User: The target is a bacterial CopG family transcriptional regulator: MATTTKRTRFSRRLPDHVTDELVNVLSESKVFGFNDLFERVFENLKVRNAVSGGEEMLRLRAYEKLQNLVTRGLVEKLGKEYKGTARVKEASSEYAAAQEEAAS

The starting nanobody, numbered sequentially like the target, is: QVQLQESGGGLVQPGGSLRLSCAASGSTISGFKVGWYRQAPGKQREPVAISRPGKSPVYAEPVKGRFTISRDNAQNKVYLQMNSLKPEDTAVYYCWLLSEEEDFLSWGQGTQVTVSS

Here is the predicted structure of the unmutated complex.
């Protein structure tokens, strides 16, 4: 039975503010250590009142999502530092456009 | 390298309790962040509890006051005491270890917790 279909479209309907902010910050074409990257993400999410579960929970989620971006080829890992690729800049622009449209 | 083995899951009625255990091998847990994730059917994984060396534990809001994380550095084990269990706590629970010096996050295979009448 091939019930292991990969059709998981719920991510568009469930906000993933952590991944979105990671993409946004990493589109700057700079090299970041995780702590500096997280500080940027945390401050941006705090301003948007999108922090739930506290800083430590958010840090763990950010670390996990960042490794996912590396696996997907959007982010390059350089030792213990991270750099967004051209693909992350493209994804960031698409996300920004989608948010503008939704906000009408 | 680091291997994590969860145990203690099972079927329990609402209001019941379970104690999950996680045995670590290949490295000590002393000095590292350790904790628990869970994943309910059809949902993304979510953090549950974090134990930090020398600091108070941190808990996700839905479990505060009901779950308690603890560690035993001498036996290299992490525990999650789950009280006042609710059907929404039904999930696979994963133990994890974060090695800050190695920039590495590992977790085990998980143990199923089912809360049902």
């Amino acid at each position: 039975m091939a019930t292991t279909t990969k059709r998981t479209r719920f991510s568009r309907r469930l906000p993933d503010h952590v991944t979105d902010e990671l993409v946004n910050v990493l589109s700057e074409s700079k090299v970041f250590g995780f702590n500096d990257l997280f500080e940027r993400v945390f401050e941006n999410l705090k301003v948007r009142n999108a922090v739930s579960g506290g800083e430590e929970m958010l840090r763990l989620r950010a670390y996990e999502k960042l490794q996912n971006l590396v696996t997907r080829g959007l982010v390059e890992k350089l030792g213990k530092e991270y750099k967004g690729t051209a693909r992350v800049k493209e994804a960031s622009s698409e996300y920004a456009a989608a948010q503008e449209e939704a906000a009408s | 390298q680091v291997q994590l083995q969860e145990s203690g899951g099972g079927l329990v009625q609402p209001g019941g309790s379970l104690r999950l255990s996680c045995a670590a091998s290949g490295s000590t847990i002393s000095g590292f962040k350790v904790g628990w994730y869970r994943q309910a059917p059809g949902k993304q994984r979510e953090p549950v509890a974090i134990s930090r060396p020398g600091k108070s534990p941190v808990y996700a809001e839905p479990v505060k006051g009901r779950f308690t994380i603890s560690r035993d550095n001498a036996q290299n084990k992490v525990y999650l005491q789950m009280n006042s269990l609710k059907p929404e706590d039904t999930a696979v629970y994963y133990c994890w270890l974060l090695s800050e010096e190695e920039d590495f996050l590992s977790w085990g295979q998980g143990t199923q917790v089912t809360v049902s009448s």

All structures and binding effects here come from computation, not experiment.

The binder's I50, in CDR2, packs against target E56 and M57. Which way does I50W shift affinity?

Reply: Downward; predicted affinity drops, so the starting design remains the baseline until a variant beats it. No reliable pose emerges, but tryptophan may be too bulky here.

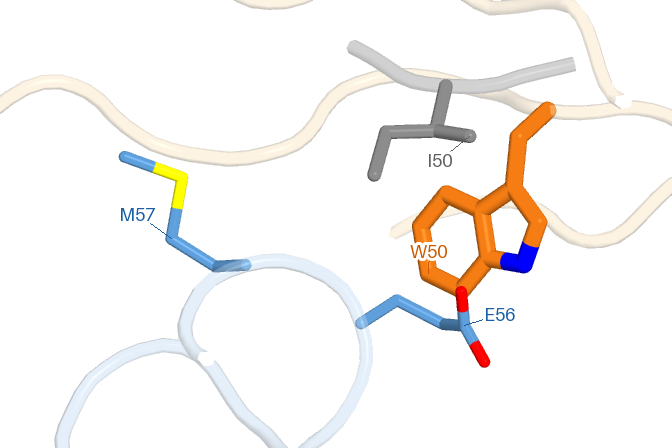
I50W, with the old side chain gray, the new one orange, and target E56 and M57 blue. In every panel, a dashed line is a polar contact in that particular model; a bond that most other predictions lack is treated as absent in the text.

User: In CDR3, E101 makes a backbone hydrogen bond with target K80. True or false: E101D outperforms the baseline.

Reply: False; it is predicted to underperform. Its pose is uncertain, and since aspartate keeps the charge and backbone, the old contact doesn't explain the loss.

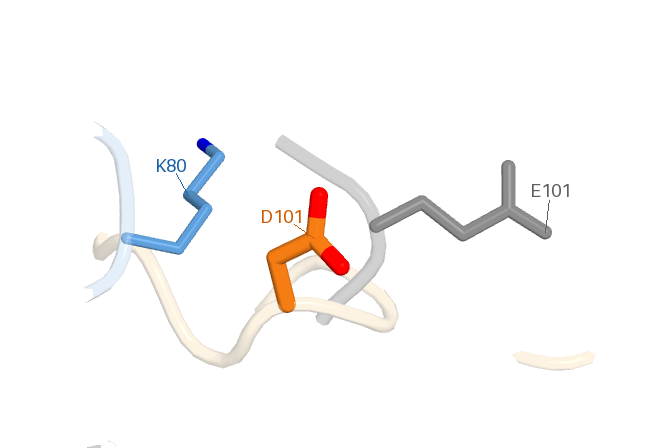
E101D beside target K80.

User: Its neighbor E102 has no stable target contact. Is E102M bad news for binding?

Reply: Neither good nor bad, as modelled. Methionine finds no lasting partner either, which probably makes the lost charge unimportant.

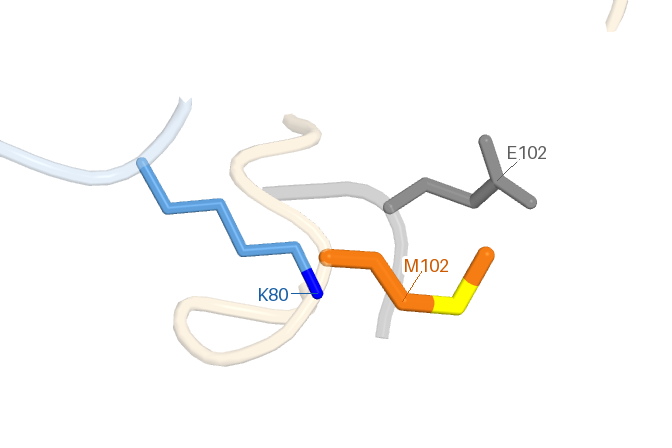
E102M with target K80.

User: How does I50P look, replacing the isoleucine against target E56 and M57?

Reply: Very poor; predicted binding deteriorates sharply. The complex can't be placed confidently, but proline lacks a backbone NH and may distort CDR2.

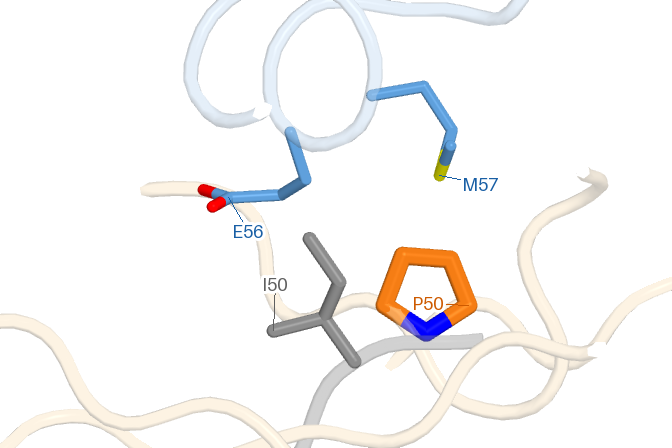
I50P with target E56 and M57.

User: I50K changes that same contact, while Y59W replaces a CDR2 tyrosine grazing target M57. Which way does affinity move?

Reply: Steeply downward in the prediction, with no dependable pose. Burying lysine's charge against target M57 could be costly, though the swaps' effects can't be separated.

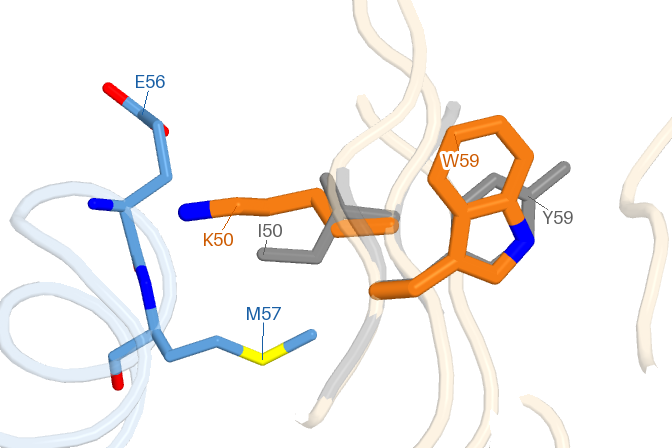
I50K and Y59W laid onto the baseline's pose, with target E56 and M57.

User: R52 in CDR2 packs and forms a salt bridge with target E56; E100 in CDR3 has no steady partner. Would R52H with E100D beat the baseline?

Reply: No, it is expected to fall short. The new contacts are uncertain. A shorter, mostly neutral histidine would probably lose the salt bridge, but E100D may contribute too.

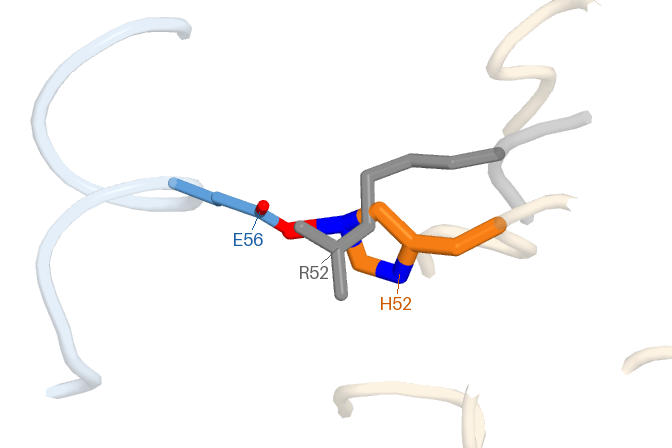
R52H beside target E56.

User: Back at the isoleucine touching target E56 and M57, is I50Q bad news?

Reply: Yes, predicted binding weakens. No clear pose results, but a polar amide plausibly replaces hydrophobic packing poorly.

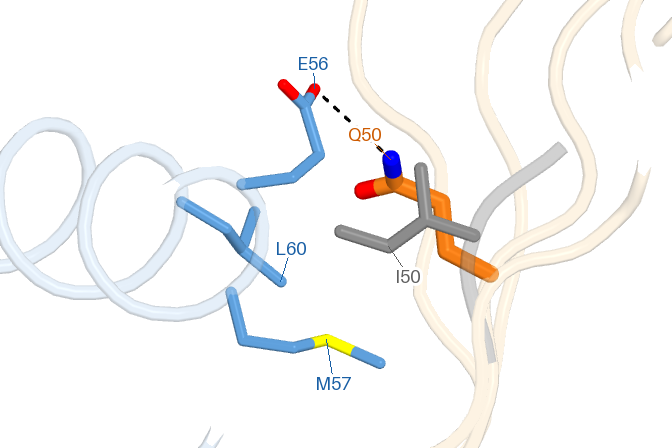
I50Q with target E56, M57 and L60.

User: How does I50V look against those same target residues?

Reply: Poor; computed binding deteriorates, and the pose is unsettled. Valine is still hydrophobic and branched, just one carbon smaller, suggesting that exact fit matters here.

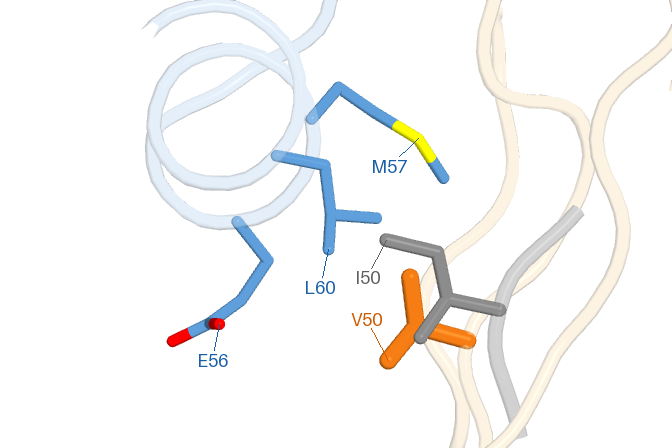
I50V with target E56, M57 and L60.

User: K33 in CDR1 forms a salt bridge with target E56, near the like-charged R59. D103 in CDR3 forms one with target K77 and hydrogen-bonds to Y63 and Y82. Where do K33Y and D103W send affinity?

Reply: Downward, by prediction. Y33 only brushes target E56, and W103 rests against target F34, Y63 and K77. Binder E102 gains a backbone hydrogen bond with target K77, but binder E101 and L105 lose their contacts with target K80 and Y63, respectively. The new packing apparently can't repay the lost polar interactions.

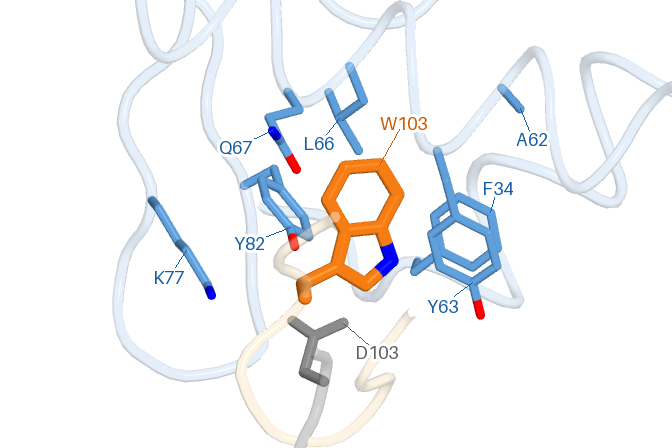
D103W among target residues including F34, Y63, K77 and Y82.

User: L98 in CDR3 lies against target Y63. True or false: L98Y outperforms the baseline.

Reply: False; the predictions roughly tie. Tyrosine reaches target L60 as well as Y63, so a ring seems to fit without adding much.

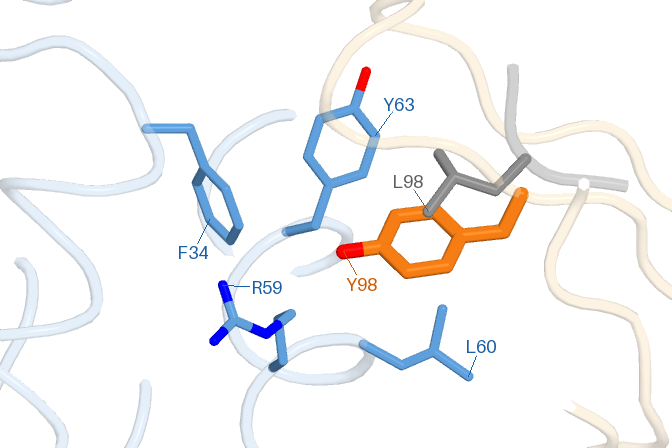
L98Y with target F34, R59, L60 and Y63.

User: V58 in CDR2 sits against target E56 and M57. Is V58S bad news?

Reply: Yes, very: predicted binding falls heavily, leaving no trustworthy pose. Small, polar serine probably can't cover the target's methionine as valine does.

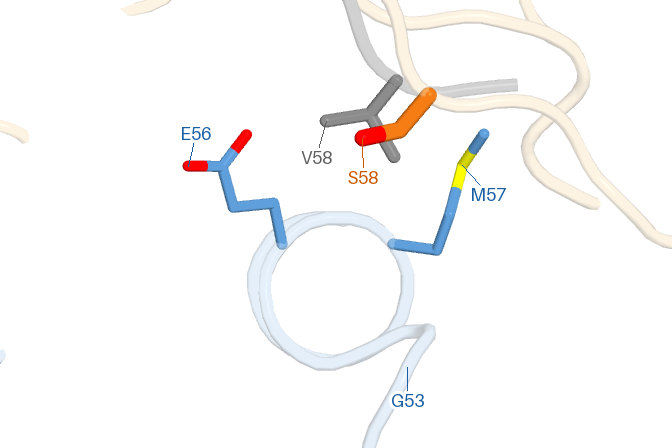
V58S with target G53, E56 and M57.

User: Neither G31 in CDR1 nor E102 in CDR3 touches the target consistently. How does G31S with E102L look?

Reply: Unremarkable, with modelled binding about unchanged. Neither replacement makes a stable contact, which likely explains the tolerance.

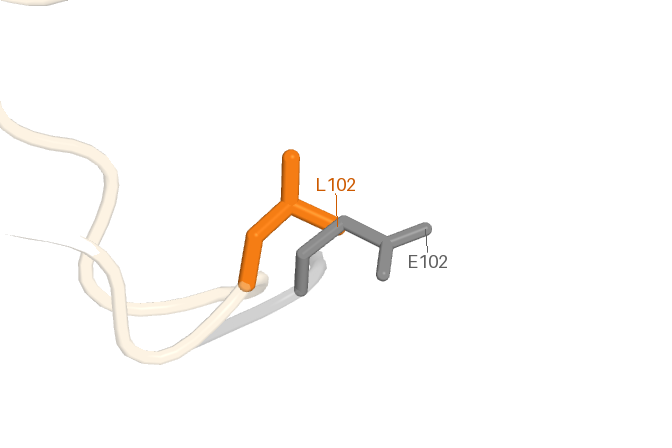
E102L, with no target residue close enough to draw.

User: Binder Y59 skims target M57, and binder E101 has its backbone bond with target K80. Which way do Y59E and E101F shift affinity?

Reply: Far downward, as computed. Without a credible pose, contacts can't explain the drop, and neither swap can be blamed alone.

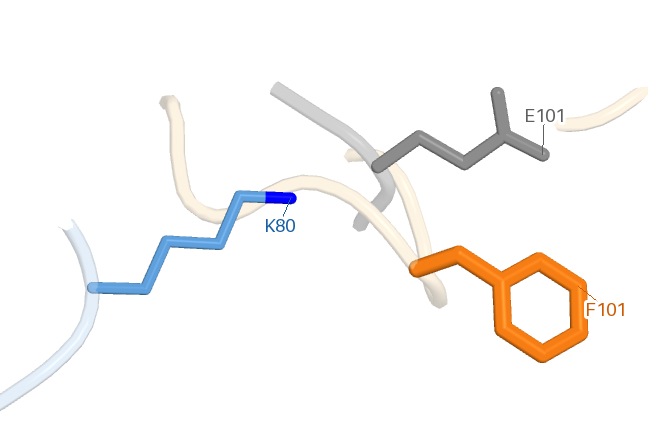
E101F laid onto the baseline's pose, with target K80.

User: Returning to the leucine on target Y63, would L98W outperform the baseline?

Reply: Yes, it is predicted to bind better and becomes the baseline. W98 spans target R59, L60 and Y63, although binder D103 loses its hydrogen bond to target Y82. The broad indole probably covers this helical surface more fully than leucine or tyrosine.

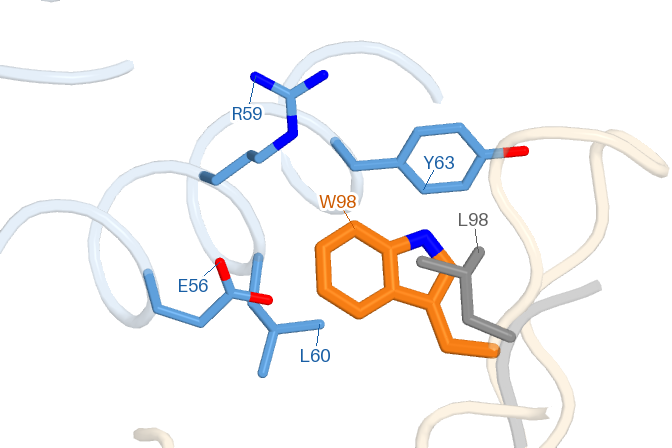
L98W with target E56, R59, L60 and Y63.

User: In this baseline's CDR3, F104 makes a backbone hydrogen bond with target Y63, and L105 contacts target L60, Y63 and E64. Is F104L with L105P bad news?

Reply: Yes, expected binding declines, and the pose is unresolved. Proline may bend the backbone away from target Y63, though losing the phenylalanine ring could also matter.

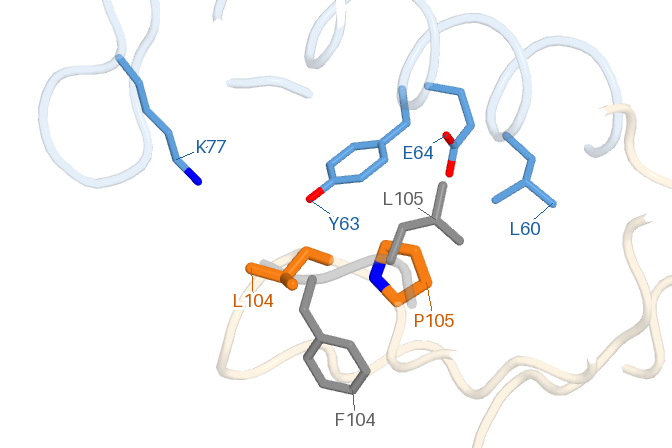
F104L and L105P with target L60, Y63, E64 and K77.

User: T28 in CDR1 has no regular contact, while binder L105 meets target L60, Y63 and E64. How does T28S with L105M look?

Reply: Very promising: predicted binding improves greatly, and both swaps join L98W in the baseline. S28 has no steady partner, and M105 touches only target Y63. Elsewhere, binder W98 reaches target F34 as binder E100 leaves it, and binder D103 gains a backbone hydrogen bond with target K77 and regains its bond to Y82. Flexible methionine may let CDR3 settle better, but neither swap is tested alone.

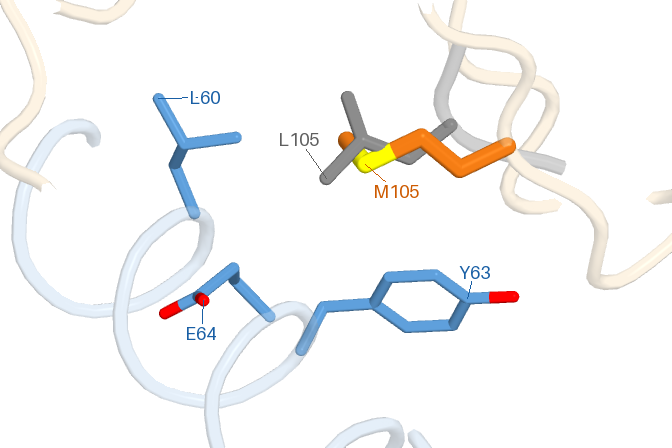
L105M with target L60, Y63 and E64.

User: Binder I50 now touches target E56, M57 and L60. Binder D103 bonds with target Y63, K77 and Y82 and packs against K80 and Y82. Where do I50E and D103Q take affinity?

Reply: Sharply downward, in the prediction. E50 contacts only target E56, putting two negative charges together. Q103 keeps most contacts but loses the salt bridge to target K77 and the side-chain hydrogen bond to Y63. Both changes plausibly hurt.

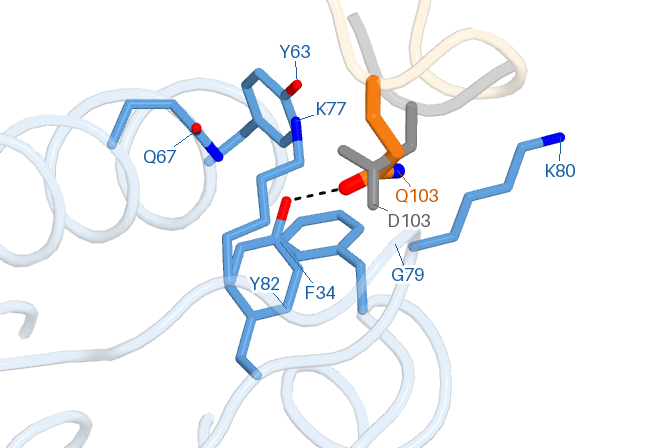
D103Q among target residues including Y63, K77, K80 and Y82.

User: Binder W98 covers target F34, R59, L60 and Y63, and binder I50 meets target E56, M57 and L60. True or false: I50W with W98I beats the baseline.

Reply: False; it is predicted to do far worse. I98 keeps only target Y63, and W50 loses target E56. Binder W96 shifts from target L60 to E64 and binder E100 gains packing, while binder Y37 and Q44 lose target E64 and K65, respectively. Reduced coverage at 98 probably compounds I50W, which is unfavorable alone.

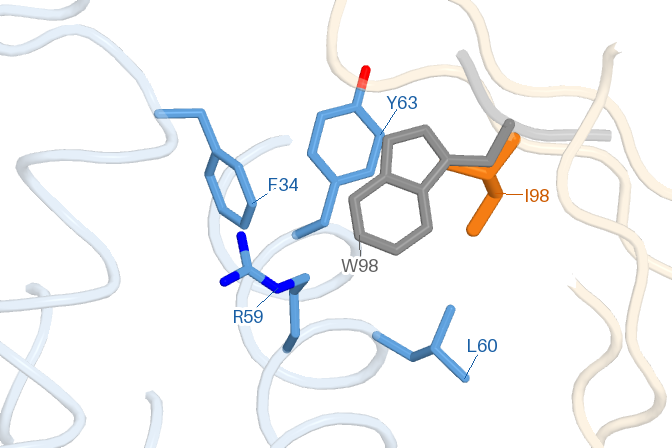
W98I with target F34, R59, L60 and Y63.

User: Binder V58 rests on target E56 and M57, and binder F104 has its backbone bond with target Y63. Is V58I with F104Y bad news?

Reply: Neither good nor bad; predicted binding is similar, so the baseline stays. I58 keeps both contacts, while Y104 only grazes target Y63. Position 58 seems to accept a slightly larger hydrophobe, unless the swaps offset each other.

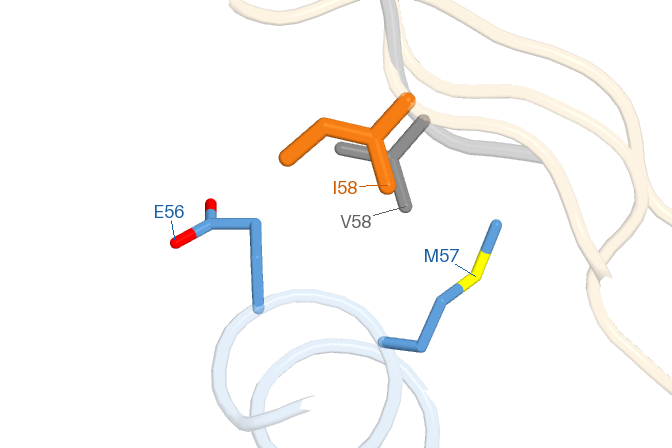
V58I with target E56 and M57.

User: Which design comes out best overall?

Reply: The one carrying T28S, L98W and L105M: QVQLQESGGGLVQPGGSLRLSCAASGSSISGFKVGWYRQAPGKQREPVAISRPGKSPVYAEPVKGRFTISRDNAQNKVYLQMNSLKPEDTAVYYCWLWSEEEDFMSWGQGTQVTVSS

It is predicted to bind far better than the start, with moderate confidence in the modelled interface.

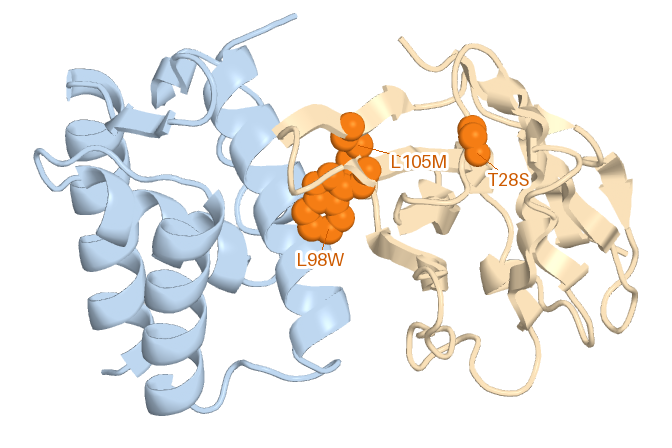
The final complex, with the target pale blue, the binder pale orange, and the side chains changed by T28S, L98W and L105M as orange spheres.

User: What does this target want from a binder?

Reply: The predictions favor close hydrophobic cover of the target's helical surface around M57, L60 and Y63. On the binder, that means isoleucine at 50, valine or perhaps isoleucine at 58, tryptophan at 98, and methionine at 105, the last seen only alongside S28. Framework residues Y37, P47, W96 and W107 extend the packing, and Q44 hydrogen-bonds to target K65.

They also favor complementary charges: binder K33 and R52 beside target E56, and binder D103 linking target Y63, K77 and Y82, though these positions change only in paired swaps. Binder E101 and F104 add backbone hydrogen bonds, with glutamate preferred to aspartate at 101, whereas 31 and 102 appear tolerant.

The predictions argue against resizing I50 or making it polar, serine at 58, proline at contact positions, and trading salt bridges for aromatic bulk.